Designing a minibinder against a bacterial thioredoxin

A tryptophan just ahead of the two active-site cysteines is the landmark of this site on thioredoxin from Eubacteriales. Nearby lie several methionines, a loop with backbone groups available for hydrogen bonding and, farther along, an acidic edge. The structures and every verdict on binding here came from computation, with no experimental measurements behind them.

Target sequence: MIEEIKNSEEFENEIKSNAIVFADFYATWCMPCKMMSGIIDEIAKEHQEVKFIKIDVDQNTELAIKYNVMSIPTMIIFKNGNTSKTFIGVTDKSEIIAEF

Starting binder, 94 residues: MEELRREAEEFLKLAEKVAKGEASEEEVKEGWEKLAKVLKLLKERGLEREYKKLFRYLRENQPEFFEDEDEYNRRLLILAREALLEVIEEEKRR

A model of the two together, with the target as the first chain:
Amino acid sequence: MIEEIKNSEEFENEIKSNAIVFADFYATWCMPCKMMSGIIDEIAKEHQEVKFIKIDVDQNTELAIKYNVMSIPTMIIFKNGNTSKTFIGVTDKSEIIAEF
Amino acid sequence: MEELRREAEEFLKLAEKVAKGEASEEEVKEGWEKLAKVLKLLKERGLEREYKKLFRYLRENQPEFFEDEDEYNRRLLILAREALLEVIEEEKRR
Repeated sequence: MIEEIKNSEEFENEIKSNAIVFADFYATWCMPCKMMSGIIDEIAKEHQEVKFIKIDVDQNTELAIKYNVMSIPTMIIFKNGNTSKTFIGVTDKSEIIAEF
Repeated sequence: MEELRREAEEFLKLAEKVAKGEASEEEVKEGWEKLAKVLKLLKERGLEREYKKLFRYLRENQPEFFEDEDEYNRRLLILAREALLEVIEEEKRR
């Protein structure tokens, strides 16, 4: 359901193609990220107007650097191609939805 | 309510073991699974204030970066223990 981004070109295409994008920067070893993933899945089911993507920072080091992702999970909402809100760390569902 | 108390106590016990440097990697993983269940139960029981306080505490104290994957998971679990203890203490004052 949530699309895994494989490289910077795919990332930029998603940001450009969708009015609202929710990007989840994570790593496979990150236990807080796994916990947040469940919450993100719930949000995605309820908000079809938002494109949800996920980025493995170990596989996409250049993207992590570009967006200054220093801690995970880091979630970024893009609106019309521009960064709208950044959440660092596990974040409550209602706080995320409020920024759509 | 008895399930929430039991799961919270089990989580706190595991997280304390992590804080003392006595927990195995499997116990750290178990701690995260227990935390996830505690959060789910808080939400299911309508304890929204407690649920939000935990998330706020964790986010406000989130380390800015990490160098060691295992240490990061342990550090965040210890932080989650601190958050839950703070929530419990605040509820006692009410």

In the starting model, the binder's second helix lay against target M31, P32 and M35, and its third helix covered target V90 to D92. The following loop and the fourth helix met target W29, S71 and I72. All substitutions were in the binder, and each mutant was made from and compared with the best design so far, called the reference.

1. L58M, F65Y and E69P together raised predicted affinity greatly. In helix 3, M58 kept the leucine's contact with target V90, while loop residue Y65 settled against target M70, which the phenylalanine had only grazed. In helix 4, P69 still rested on target W29, giving up a hydrogen bond to it but removing a negative charge near target D58. All three substitutions were carried forward in the new reference.

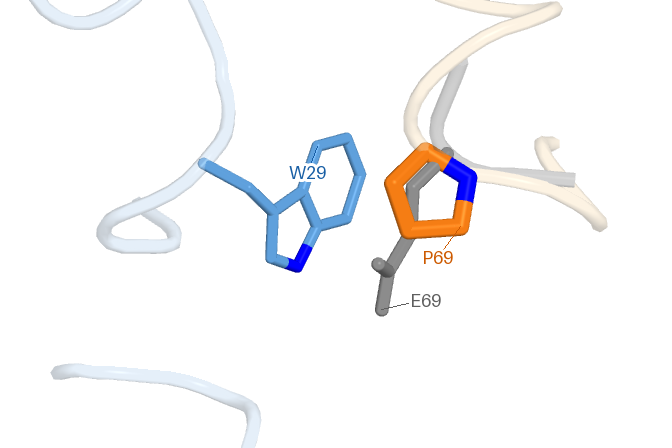
E69P beside target W29, with the old side chain gray, the new one orange and the target blue. In every panel, a dashed line is a polar contact in that particular model; the text goes by what most predictions agree on, which may be fewer bonds.

2. L39M, Y65A and P69Q ranked far worse. The replaced residues had lain against target M35, M70 and W29, respectively, and the mutant could not be placed reliably on the target. Losing the tyrosine ring may have contributed, but the three effects could not be separated.

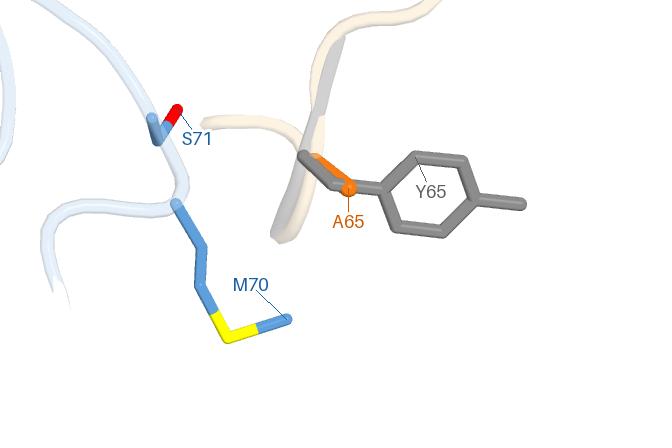
Y65A with target M70 and S71.

3. With M58L alone, predicted affinity fell sharply. This reversal showed that the methionine introduced earlier mattered in the reference. Both side chains touched target V90, so the contacts did not explain the gap; perhaps the longer, unbranched methionine fitted the valine more closely.

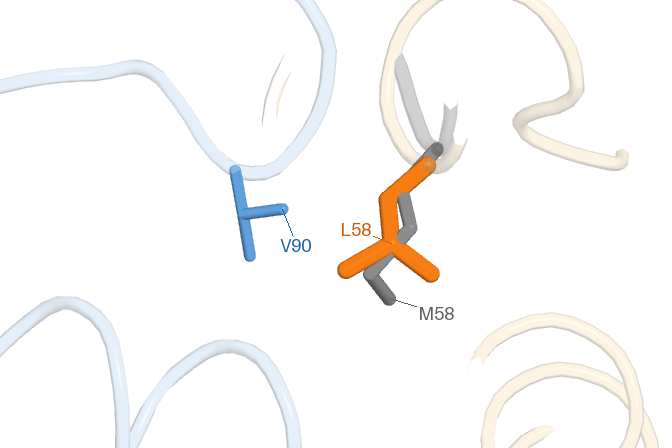
M58L next to target V90.

4. The calculation strongly disfavored Q62S, F66N and Y72V. Binder Q62 and Y72 had hydrogen-bonded to target S71, with Y72 also reaching the backbone of target I72, and the rings of F66 and Y72 had leaned on target W29. No dependable complex emerged, plausibly because the smaller side chains could neither span those distances nor cover the tryptophan.

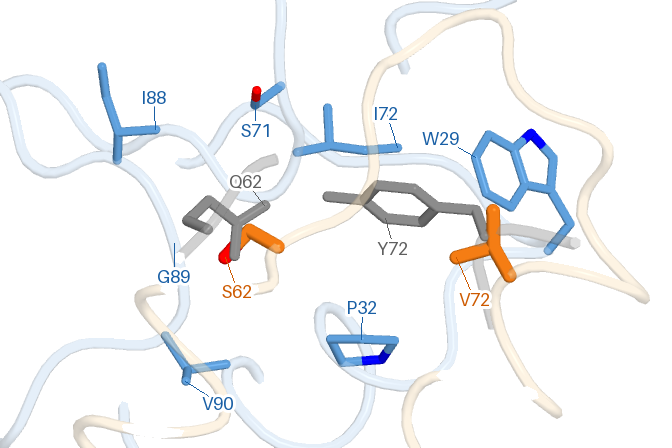
Q62S and Y72V among target residues including W29, S71 and I72.

5. F55L, Q62H and E64Y were expected to reduce affinity substantially. L55 kept the phenylalanine's contacts with target V90 and D92 but lost I39 and T91, and H62 touched target S71 without the former hydrogen bond. Although Y64 gained packing on target M70 and binder Y65 made new contacts, binder M58 left target V90 and Y72 lost its bond to target S71. The losses apparently outweighed the gains.

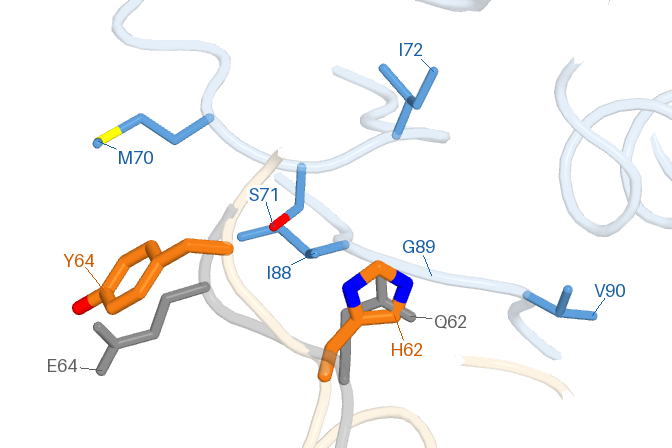
Q62H and E64Y near target M70, S71 and I88.

6. For W32L, R59F and Y72F, the ranking was far worse. Together they removed the large ring over target M31, P32 and M35, the salt bridge to target E95, and the hydroxyl suited to bonding with target S71 and I72. The mutant's placement was uncertain, and no single substitution could be blamed.

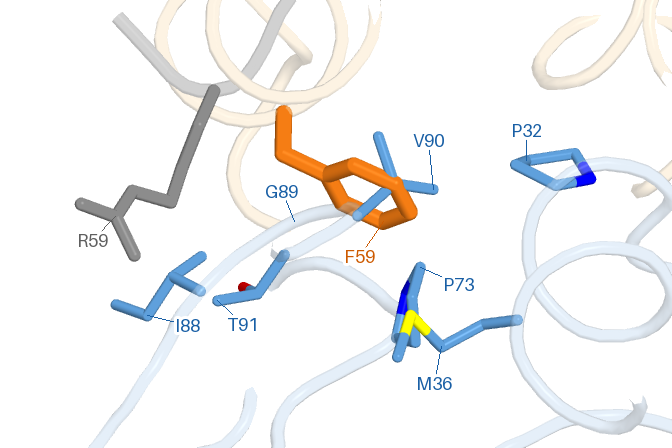
R59F, with the mutant laid onto the reference's pose, near target I88, G89, V90 and T91.

7. F55Y, R59K and Q62W lowered predicted affinity. Y55 lost contact with target I39, and K59 retained the salt bridge to target E95 but no longer touched T91. W62 kept a hydrogen bond to target S71, added one to the I72 backbone and spread onto target P32, P73 and V90. Broader contact at one position did not make the combination better.

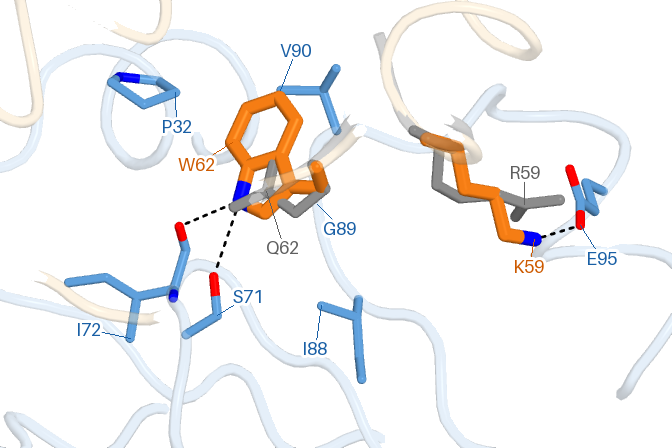
Q62W and R59K with target residues including P32, S71, I72 and E95.

8. L76V ranked far worse. Both residues touched target P32 from helix 4, so the contacts offered no clear cause. Valine is shorter and less comfortable in a helix, which may have loosened the fit. A new salt bridge from binder K43 to target E42 did not compensate, nor did the separation of binder E48 from the like-charged target D92.

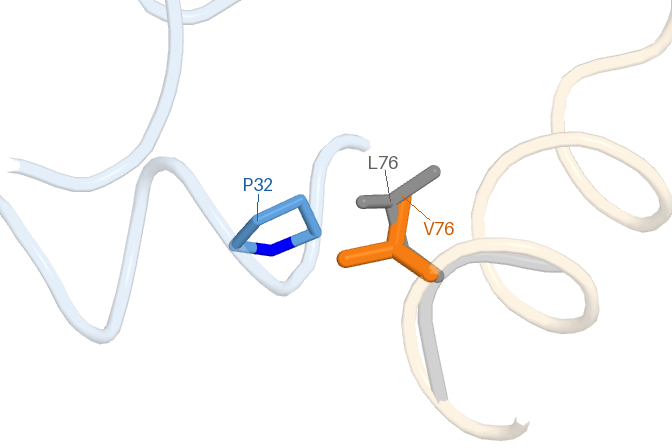
L76V against target P32.

9. Predicted affinity fell steeply with P69Y. The proline had sat against target W29, whereas the tyrosine mutant had no trustworthy docked arrangement. A bulky ring may not have fitted there, or proline's rigidity may have helped shape the beginning of helix 4.

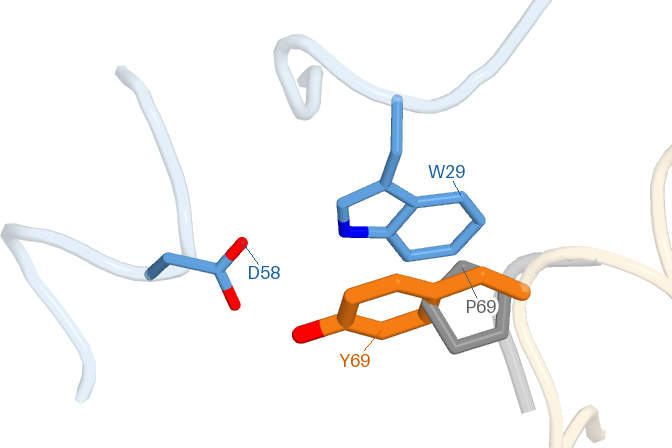
P69Y near target W29 and D58.

10. K52N, F55Y and E64K were heavily disfavored by the calculation. Binder K52 had lain against target D92, F55 had spanned target I39 and V90 to D92, and E64 had only brushed target M70 and S71. Without a reliable model the cause stayed open, although F55Y had also appeared in mutant 7, hinting that a hydroxyl suited this partly hydrophobic patch poorly.

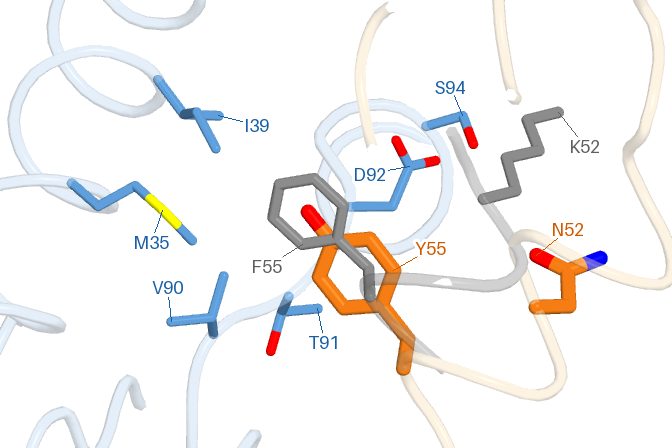
F55Y and K52N with target residues including I39, V90 and D92.

11. R59E was expected to reduce affinity greatly. The arginine in helix 3 had touched target T91 and formed a salt bridge with E95, and the mutant could not be docked with confidence. Reversing the charge probably turned attraction to this acidic edge into repulsion.

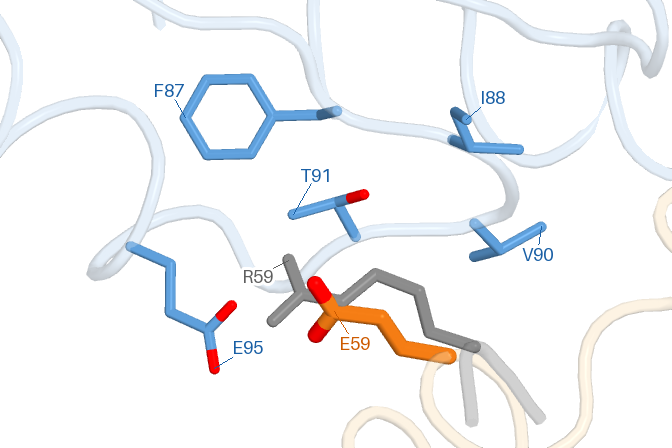
R59E near target T91 and E95.

12. K43Q ranked better and became the reference. The lysine in helix 2 had made no lasting target contact, and the glutamine only skimmed target E42 and K93. Removing a positive charge near target K93 may have helped, though such light contacts explained little. Binder E48 also moved away from target D92, but that had happened in the disfavored mutants 7 and 8 too.

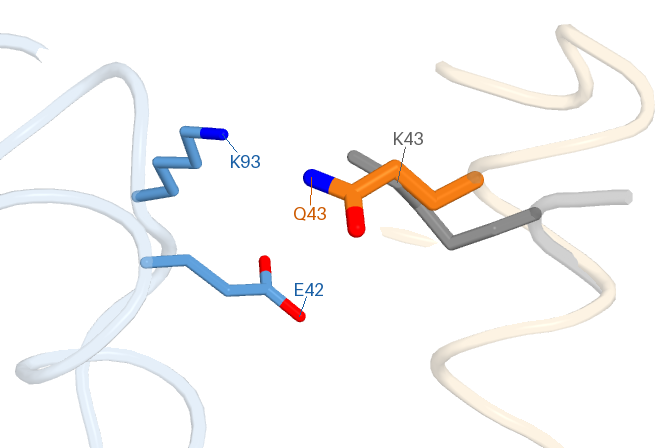
K43Q with target E42 and K93.

13. Combining F55Y, M58L and P63R made predicted affinity fall markedly. Binder F55 and M58 had both covered target V90, and the backbone of P63 had hydrogen-bonded to target S71. The resulting complex was too uncertain to interpret. Since M58L had been costly by itself, this said little about the other two substitutions.

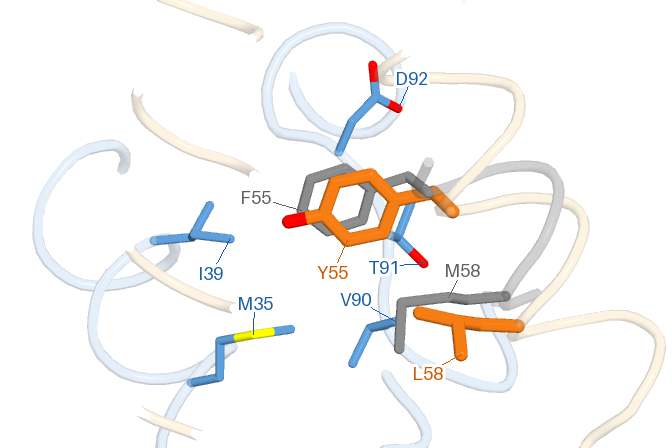
F55Y and M58L near target M35, I39 and V90.

14. Y51R was favored by the calculation and joined the reference. The tyrosine in helix 3 had merely rested against target D92, whereas arginine formed a salt bridge with it, a likely source of the gain. Binder Q43 also acquired a hydrogen bond to target E42.

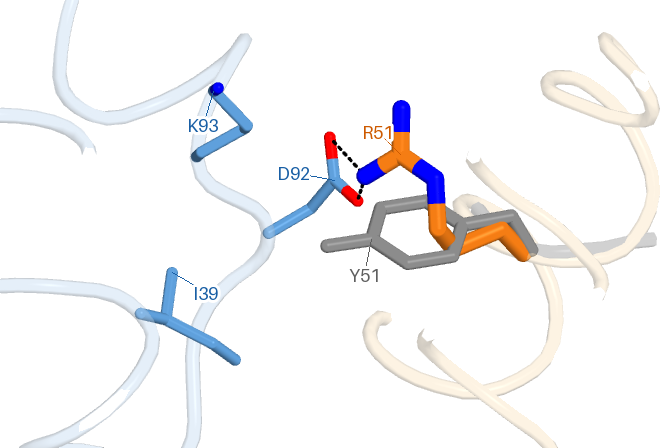
Y51R with target I39, D92 and K93.

15. Y72S brought a large fall in predicted affinity. The tyrosine had pressed against target W29 while hydrogen-bonding to target S71 and the I72 backbone; serine held no consistent contact. Binder Y65 and F66 found additional partners, but Q43 and Q62 lost some. A hydroxyl alone seemed insufficient without the ring to pack and carry it to the target loop.

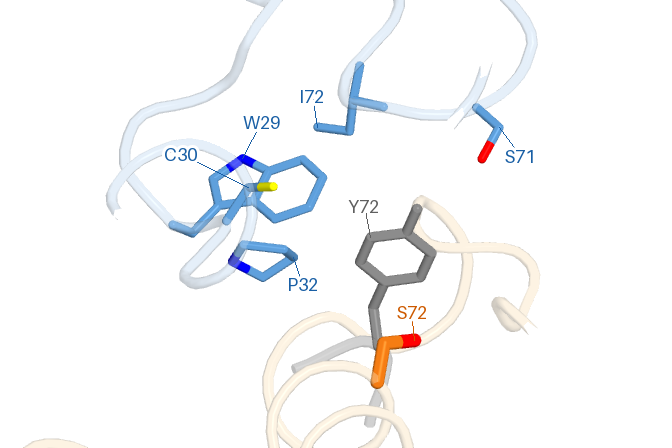
Y72S among target residues including W29, S71 and I72.

16. W32I ranked far worse. From helix 2, the tryptophan had covered target M31, P32 and M35, and no convincing complex was obtained with isoleucine. Hydrophobicity alone was probably not enough where a broad, flat ring had spanned the patch.

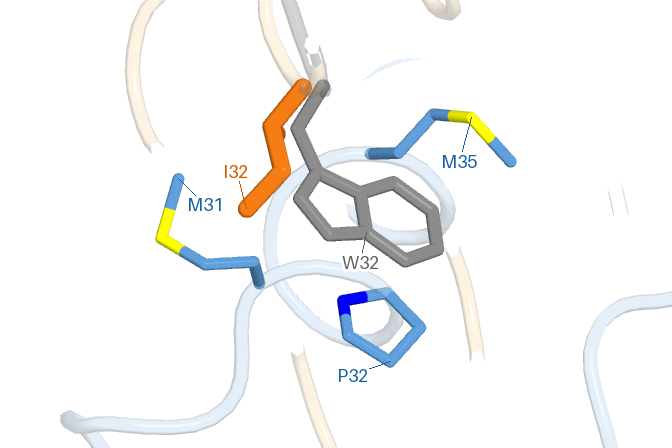
W32I, with the mutant laid onto the reference's pose, beside target M31, P32 and M35.

The best design overall was mutant 14, carrying K43Q, Y51R, L58M, F65Y and E69P. It ranked far better than the start, and its interface was predicted with confidence.

Final sequence: MEELRREAEEFLKLAEKVAKGEASEEEVKEGWEKLAKVLKLLQERGLERERKKLFRYMRENQPEYFEDPDEYNRRLLILAREALLEVIEEEKRR

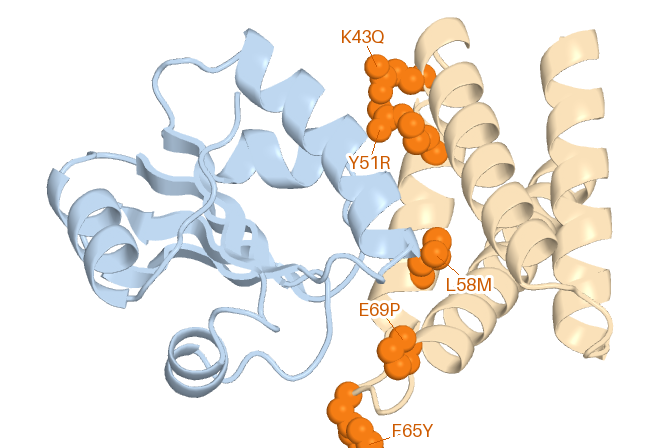
The whole final complex, with the target pale blue, the binder pale orange and side chains that differ from the start as orange spheres.

For this target, the predictions favored a closely fitted hydrophobic center. Single substitutions gave the clearest support for binder W32 over target M31, P32 and M35, binder M58 on target V90, binder L76 on target P32, and binder Y72 linking target W29 to S71 and I72. Proline was also preferred to tyrosine at binder position 69. The best design had aromatic rings at 55, 65 and 66 and a hydrogen-bonding glutamine at 62, though these positions were only changed in combinations.

Around that center, the predictions favored arginines at binder positions 51 and 59, facing target D92 and E95, and a neutral, polar glutamine at 43 beside target E42. They argued against placing an acid opposite target E95, shrinking the central aromatic side chains, or treating hydrophobic residues as interchangeable, since even M58L and L76V carried large predicted costs.